# Editing a minibinder against a pyridoxamine 5'-phosphate oxidase domain protein

The target is Pyridoxamine 5'-phosphate oxidase N-terminal domain-containing protein.

Target sequence: MTSTPSRDAATRKKDVLAALERQGHYWLATAEIGGRPHMIAVSGWWDGGDIVITTLGTSKTARNMAMNPAVMLAGGDPSDAILIQAQVIDSAAVDDSADLAQGYKKAVGWDPREMDGWMFFRLRPTRIQAFRGYDEIEDRDVMVRSRWVV

Starting binder: MTLEERLAEQERALREAMAGYRPLSDISFEAIAELVRELRAALPDSEAVEMVRDGLARLEAGEGPEDLDAEDALSMMVQGVSEVRAAIDRRRQ

Predicted complex (target, then binder):
């Protein structure tokens, strides 16, 4: 069994922030009011505090988020996991959101205003867990209650 | 036709399907699967390419209404294709 030294908290936070700046894609889990989960891949833009995603406003994902703002995002992969609990704190038609559209385009390379019926959703992280394998499970929390642990 | 031209053609078809101007039955799953294979060779670490592949897999499954989300699958594919096109444009600069 290969043993890799665990990162300290400051290094783990630094790595998470770097991954969020580089990570353009997430698995996004949403749920119906009754709790039935739904999961899709989305492009996302980390603006330094929130994750901004876009999708078609009539999609099941958008309908779930409109009724149930609790979401979860997964970045990275299972061996270098970043798990994000978040709340939908705002939504808007992409055509009404020029500043968001410009920031999003800079991050992902295309402008969602070119699409009919798309919506932005602003996702505020409340808890972030990051770990590279089993040795990092105990200290996996890097953000709780929307505050960085370090 | 070039890879870029085929990609643009499929993006347009997917956007038309999302907008209701083209029936989903007009979308060639085989043409998109071929594009994905070529794109994996050209962009071997692209998460955007994998987003297209996963959206296609969801459409191909054609499962019941609670398990199938054609609008989400089309959305994943359009997002992935748009990002792939942007990435190819950046590499040609």
């Amino acid at each position: 069994m290969t043993s890799t030294p665990s990162r300290d908290a400051a290094t783990r936070k630094k790595d998470v922030l770097a991954a969020l700046e580089r990570q353009g894609h997430y698995w996004l889990a949403t749920a119906e009011i009754g709790g039935r989960p739904h999961m899709i891949a989305v492009s996302g833009w980390w603006d330094g505090g929130d994750i901004v995603i876009t999708t078609l406003g009539t999609s099941k994902t958008a309908r779930n988020m409109a009724m149930n703002p609790a979401v979860m995002l997964a970045g990275g992969d299972p061996s270098d996991a970043i798990l994000i609990q978040a709340q939908v704190i705002d939504s808007a038609a992409v055509d009404d959101s020029a500043d968001l559209a410009q920031g999003y385009k800079k991050a992902v390379g295309w402008d969602p205003r070119e699409m009919d019926g798309w919506m932005f959703f602003r996702l505020r992280p409340t808890r972030i867990q990051a770990f590279r394998g089993y040795d990092e499970i105990e200290d996996r929390d890097v953000m709780v209650r929307s505050r960085w642990v370090v | 036709m070039t890879l870029e031209e085929r990609l643009a053609e499929q993006e347009r078809a997917l956007r038309e399907a999302m907008a209701g101007y083209r029936p989903l039955s007009d979308i060639s799953f085989e043409a998109i699967a071929e594009l994905v294979r070529e794109l994996r060779a050209a962009l071997p670490d692209s998460e955007a390419v994998e987003m297209v592949r996963d959206g296609l897999a969801r459409l191909e499954a054609g499962e019941g209404p609670e398990d199938l989300d054609a609008e989400d699958a089309l959305s994943m594919m359009v997002q992935g294709v748009s990002e792939v096109r942007a990435a190819i444009d950046r590499r040609r600069q």

All structures and effects of edits described here are inferred from a computational model, not measured.

## D72N

What happens when an aspartate on binder helix 4 becomes its neutral amide?

Prediction: D72N is predicted to diminish binding sharply and is dropped. Binder D72 hydrogen-bonds to target H38, T61 and the backbone of K60 and T61, while resting against I40. The candidate cannot be placed reliably on the target. Since asparagine is similar in size, the site probably depends on a charged hydrogen-bond acceptor.

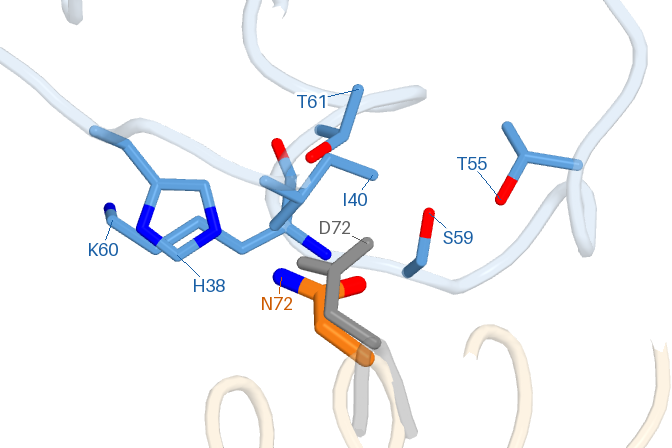
D72N overlaid on the working design's pose, with the old side chain gray, the new one orange, and target residues including H38, K60 and T61 blue. These views use one predicted model apiece and draw its polar contacts as dashes; only those that persist from model to model count as bonds in the text.

## E66K and Q79L

How does a charge reversal in a binder loop combine with a leucine on helix 4?

Prediction: E66K with Q79L greatly diminishes predicted binding, so neither is kept. Binder E66 forms a salt bridge with target R36. Binder Q79 hydrogen-bonds to the target backbone at S43 and T54 and lies against W110 and W118. Lysine could repel the arginine, and leucine cannot make those hydrogen bonds, but no dependable complex emerges and the two effects cannot be separated.

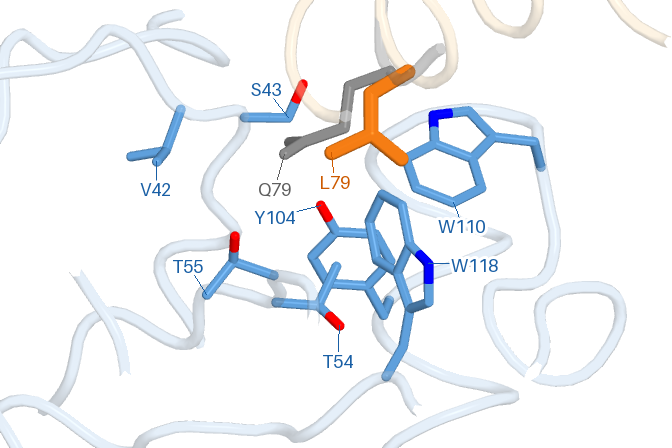
Q79L overlaid on the working design's pose, near target S43, T54, W110 and W118.

## E66D

What if that loop residue keeps its charge but shortens?

Prediction: E66D leaves predicted binding about the same and is not adopted. The salt bridge to target R36 disappears, as does binder D72's bond to the target K60 backbone, suggesting that neither is essential.

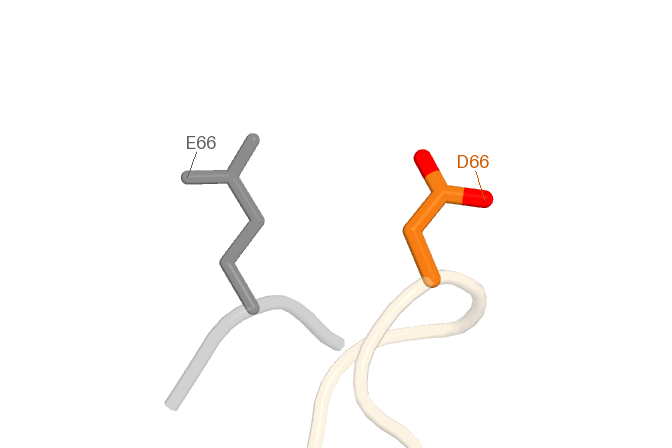
E66D, with the earlier binder overlaid on the candidate's pose.

## D72R

How does arginine fare at binder position 72?

Prediction: D72R is expected to diminish binding severely and is discarded. The model finds no trustworthy arrangement of the pair. A long, positive side chain probably cannot stand in for the compact aspartate that accepts hydrogen bonds from the target K60 and T61 backbone.

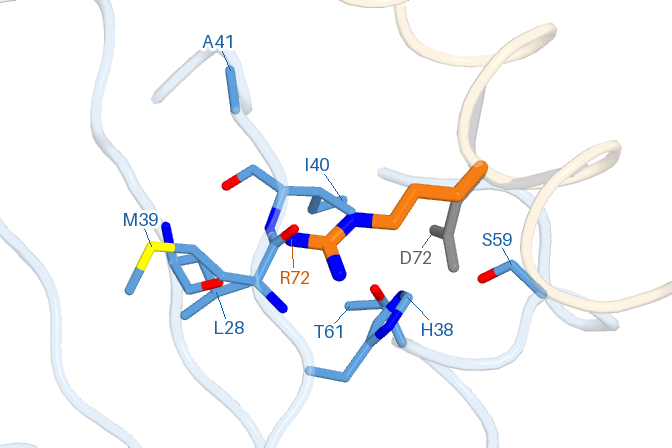
D72R overlaid on the working design's pose, beside target H38, I40 and T61.

## D69L and M76V

What follows from placing two branched, nonpolar residues on binder helix 4?

Prediction: Together, D69L and M76V greatly diminish modelled binding, and the working design stands. Binder D69 hydrogen-bonds to target H38, while binder M76 nestles against target I40 and A41. The candidate's placement is uncertain. Leucine's lack of a polar group, or valine's shorter reach and poorer fit in helices, could be responsible.

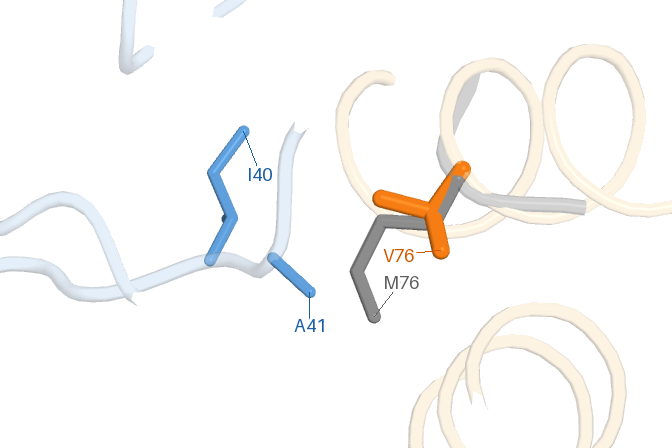
M76V overlaid on the working design's pose, beside target I40 and A41.

## R15M and D72L

What if two charged binder residues become hydrophobic?

Prediction: Binding is predicted to diminish steeply with R15M and D72L, so both are dropped. R15, on binder helix 1, hydrogen-bonds to the target E114 backbone and touches M115. No reliable complex is obtained. Losing binder D72's polar network would fit the other results at that position, although R15M may contribute.

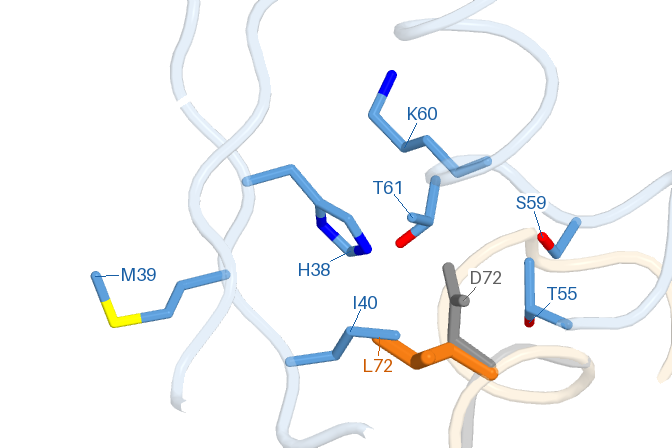
D72L overlaid on the working design's pose, near target H38, K60 and T61.

## Y21K and R58N

How does the binder respond to lysine in a loop and asparagine on helix 3?

Prediction: Y21K with R58N is predicted to boost binding, and this candidate becomes the working design. Binder position 21 has no consistent target contact before or after. Binder N58 gives up arginine's hydrogen bond to the target M39 backbone and its contact with I40, and binder D72 loses its bond to the target K60 backbone. These contacts do not explain the gain.

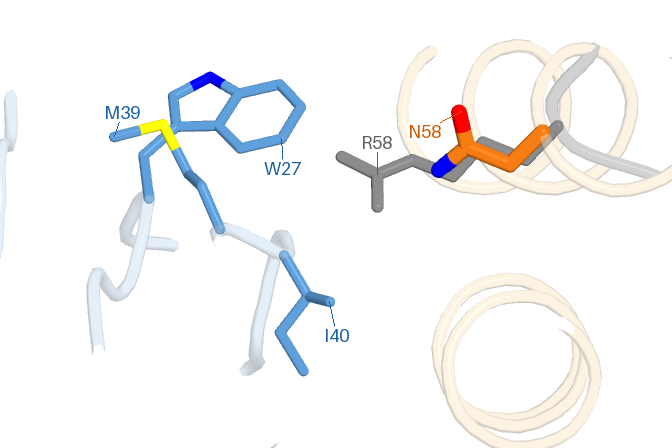
R58N beside target W27, M39 and I40.

## N58R

What does returning arginine to binder position 58 do?

Prediction: N58R boosts predicted binding and is kept. The larger side chain regains the target M39 backbone bond and the I40 contact, so reach may be what asparagine lacks. The working design now differs from the start only by Y21K, which isolates that edit as favorable.

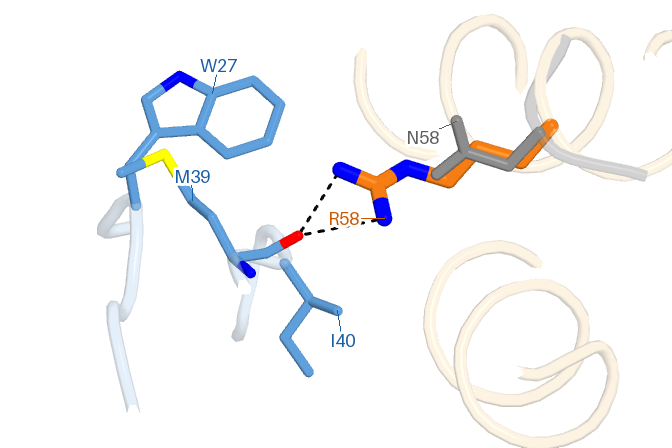
N58R beside target W27, M39 and I40.

## R58F

How does an aromatic ring compare at the same position?

Prediction: With R58F, expected binding is essentially unchanged, and arginine stays. Phenylalanine only grazes target M39. Binder S75 also loses contact with target W118, and binder Q79 its bond to the target T54 backbone. Arginine's hydrogen bond therefore seems dispensable, perhaps provided the replacement is bulky.

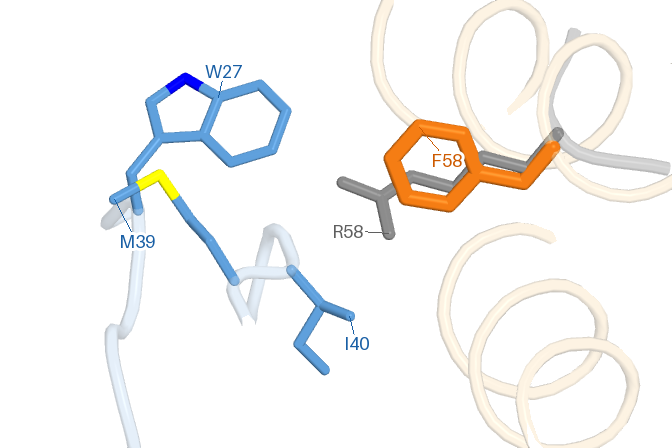
R58F beside target W27, M39 and I40.

## D69W and S82M

What comes of enlarging two side chains on binder helix 4?

Prediction: D69W and S82M together make little difference to predicted binding, and neither is retained. In the working design, binder D69 touches target S59 and K60 and hydrogen-bonds to the latter's backbone; tryptophan finds no lasting partner. Binder M82 keeps serine's contact with target W110 and adds E114 and M115. Gains and losses may cancel.

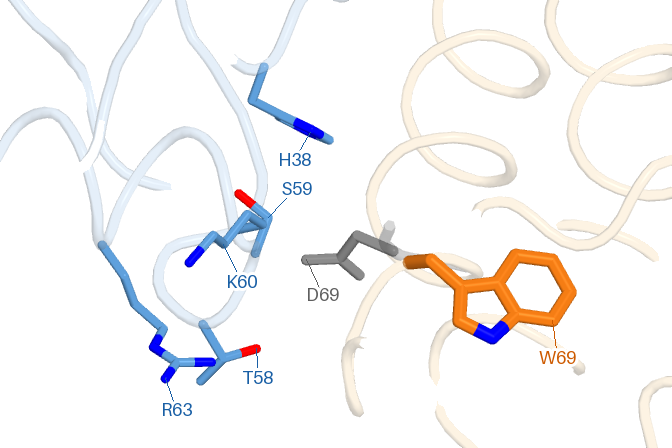
D69W near target H38, S59 and K60.

## E71R and V78M

What about reversing one charge and lengthening a nonpolar side chain on that helix?

Prediction: E71R plus V78M is predicted to diminish binding and is set aside. Both positions keep their partners: target L56, T58 and S59 for binder 71, and target M115 and W118 for binder 78. Among other shifts, binder R15 trades its salt bridge with target E114 for a backbone hydrogen bond and leaves target M115. That may matter, but the direct contacts offer no explanation.

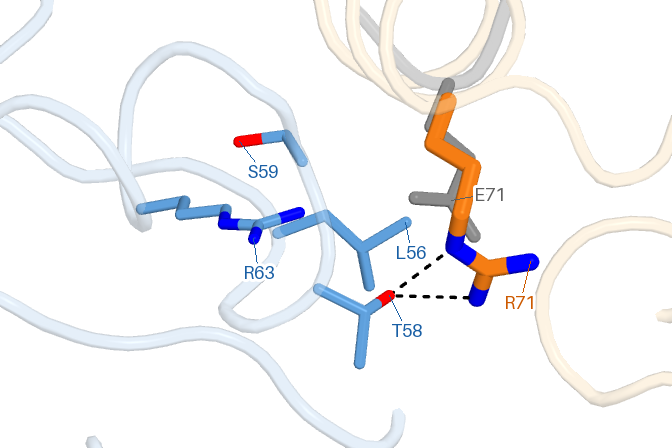
E71R among target L56, T58, S59 and R63.

## E47P

What does proline do in place of a glutamate on binder helix 3?

Prediction: E47P boosts modelled binding and joins the working design. Glutamate both touches and hydrogen-bonds to target H25, whereas proline only rests against it. Proline often disrupts helices, but here its rigid ring or the removal of a charge may help. The contacts alone do not settle why.

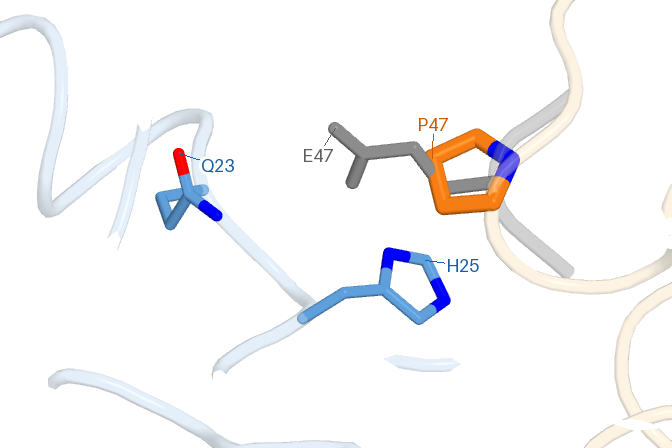
E47P beside target Q23 and H25.

## E83L

How does leucine compare with glutamate at position 83 on binder helix 4?

Prediction: E83L is predicted to diminish binding greatly, so glutamate remains. Binder E83 hydrogen-bonds to H25 and S43 on the target's strands. Leucine instead leans on target V108 and W110, and binder Q79 picks up a bond to target S43. These contacts apparently cannot make up for the carboxylate's hydrogen bonds.

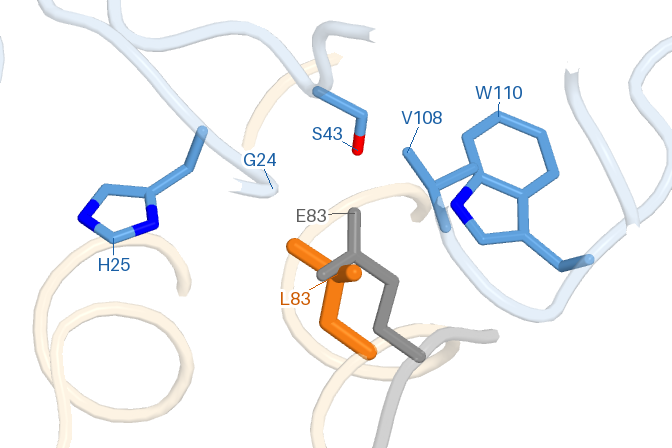
E83L among target H25, S43, V108 and W110.

## M51Q

What if a methionine on binder helix 3 becomes a polar residue of similar length?

Prediction: M51Q diminishes computed binding and is not kept. Methionine covers target A41 and V42, while glutamine touches only A41. This nonpolar stretch of strand probably suits a hydrophobic side chain better than an amide.

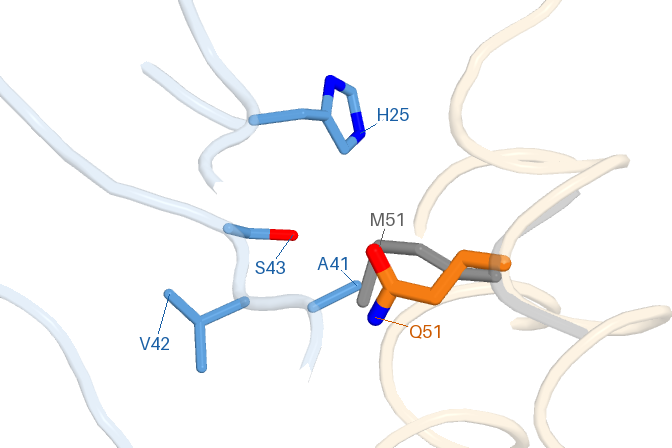
M51Q beside target A41 and V42.

## M18S and D54L

What results from serine on binder helix 1 paired with leucine on helix 3?

Prediction: M18S and D54L are predicted to boost binding, and both are kept. Binder S18 retains methionine's contact with target L56 but loses W118. Binder L54 settles against target W27, which aspartate only brushes. Binder K21 also gains a salt bridge to target D116, while binder D67 loses one to target R36. Covering the tryptophan is a plausible benefit, but neither edit is tested alone.

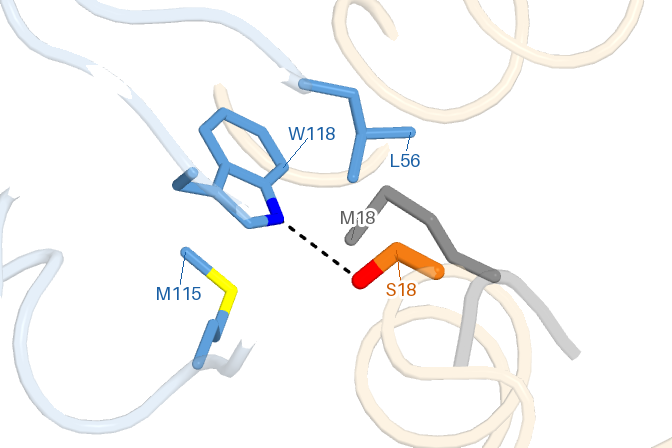
M18S near target L56, M115 and W118.

## The resulting design

The best design carries M18S, Y21K, E47P and D54L, which together are predicted to boost binding greatly over the start.

Final binder: MTLEERLAEQERALREASAGKRPLSDISFEAIAELVRELRAALPDSPAVEMVRLGLARLEAGEGPEDLDAEDALSMMVQGVSEVRAAIDRRRQ

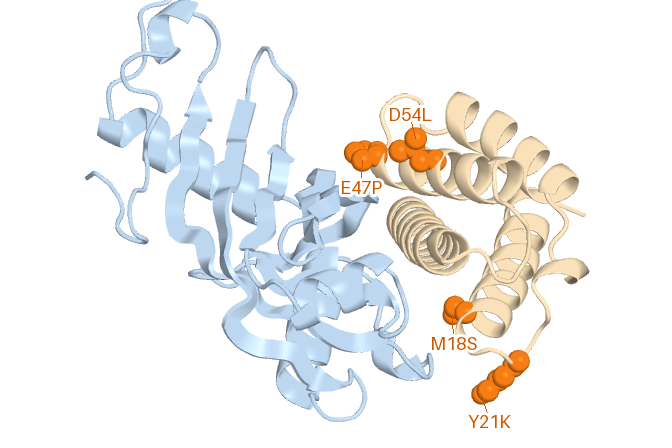
The whole final complex, with the target pale blue, the binder pale orange and the side chains that differ from the start as orange spheres.

## What this target wants

The predictions favor two acidic anchors on binder helix 4: D72 facing target H38, K60 and T61, and E83 facing target H25 and S43. Binder Q79 and M76 also look worth preserving, although each is changed only in a pair.

On binder helix 3, they favor nonpolar contacts: P47 against target H25, M51 against target A41 and V42, and possibly L54 against target W27. Binder position 58 accepts arginine or phenylalanine, and position 21 does better with lysine than tyrosine. A salt bridge to target R36 appears optional.

For predicted binding, the binder edits to avoid are replacing D72, making position 83 hydrophobic, making 51 polar, shortening 58 to asparagine, and combining E71R with V78M.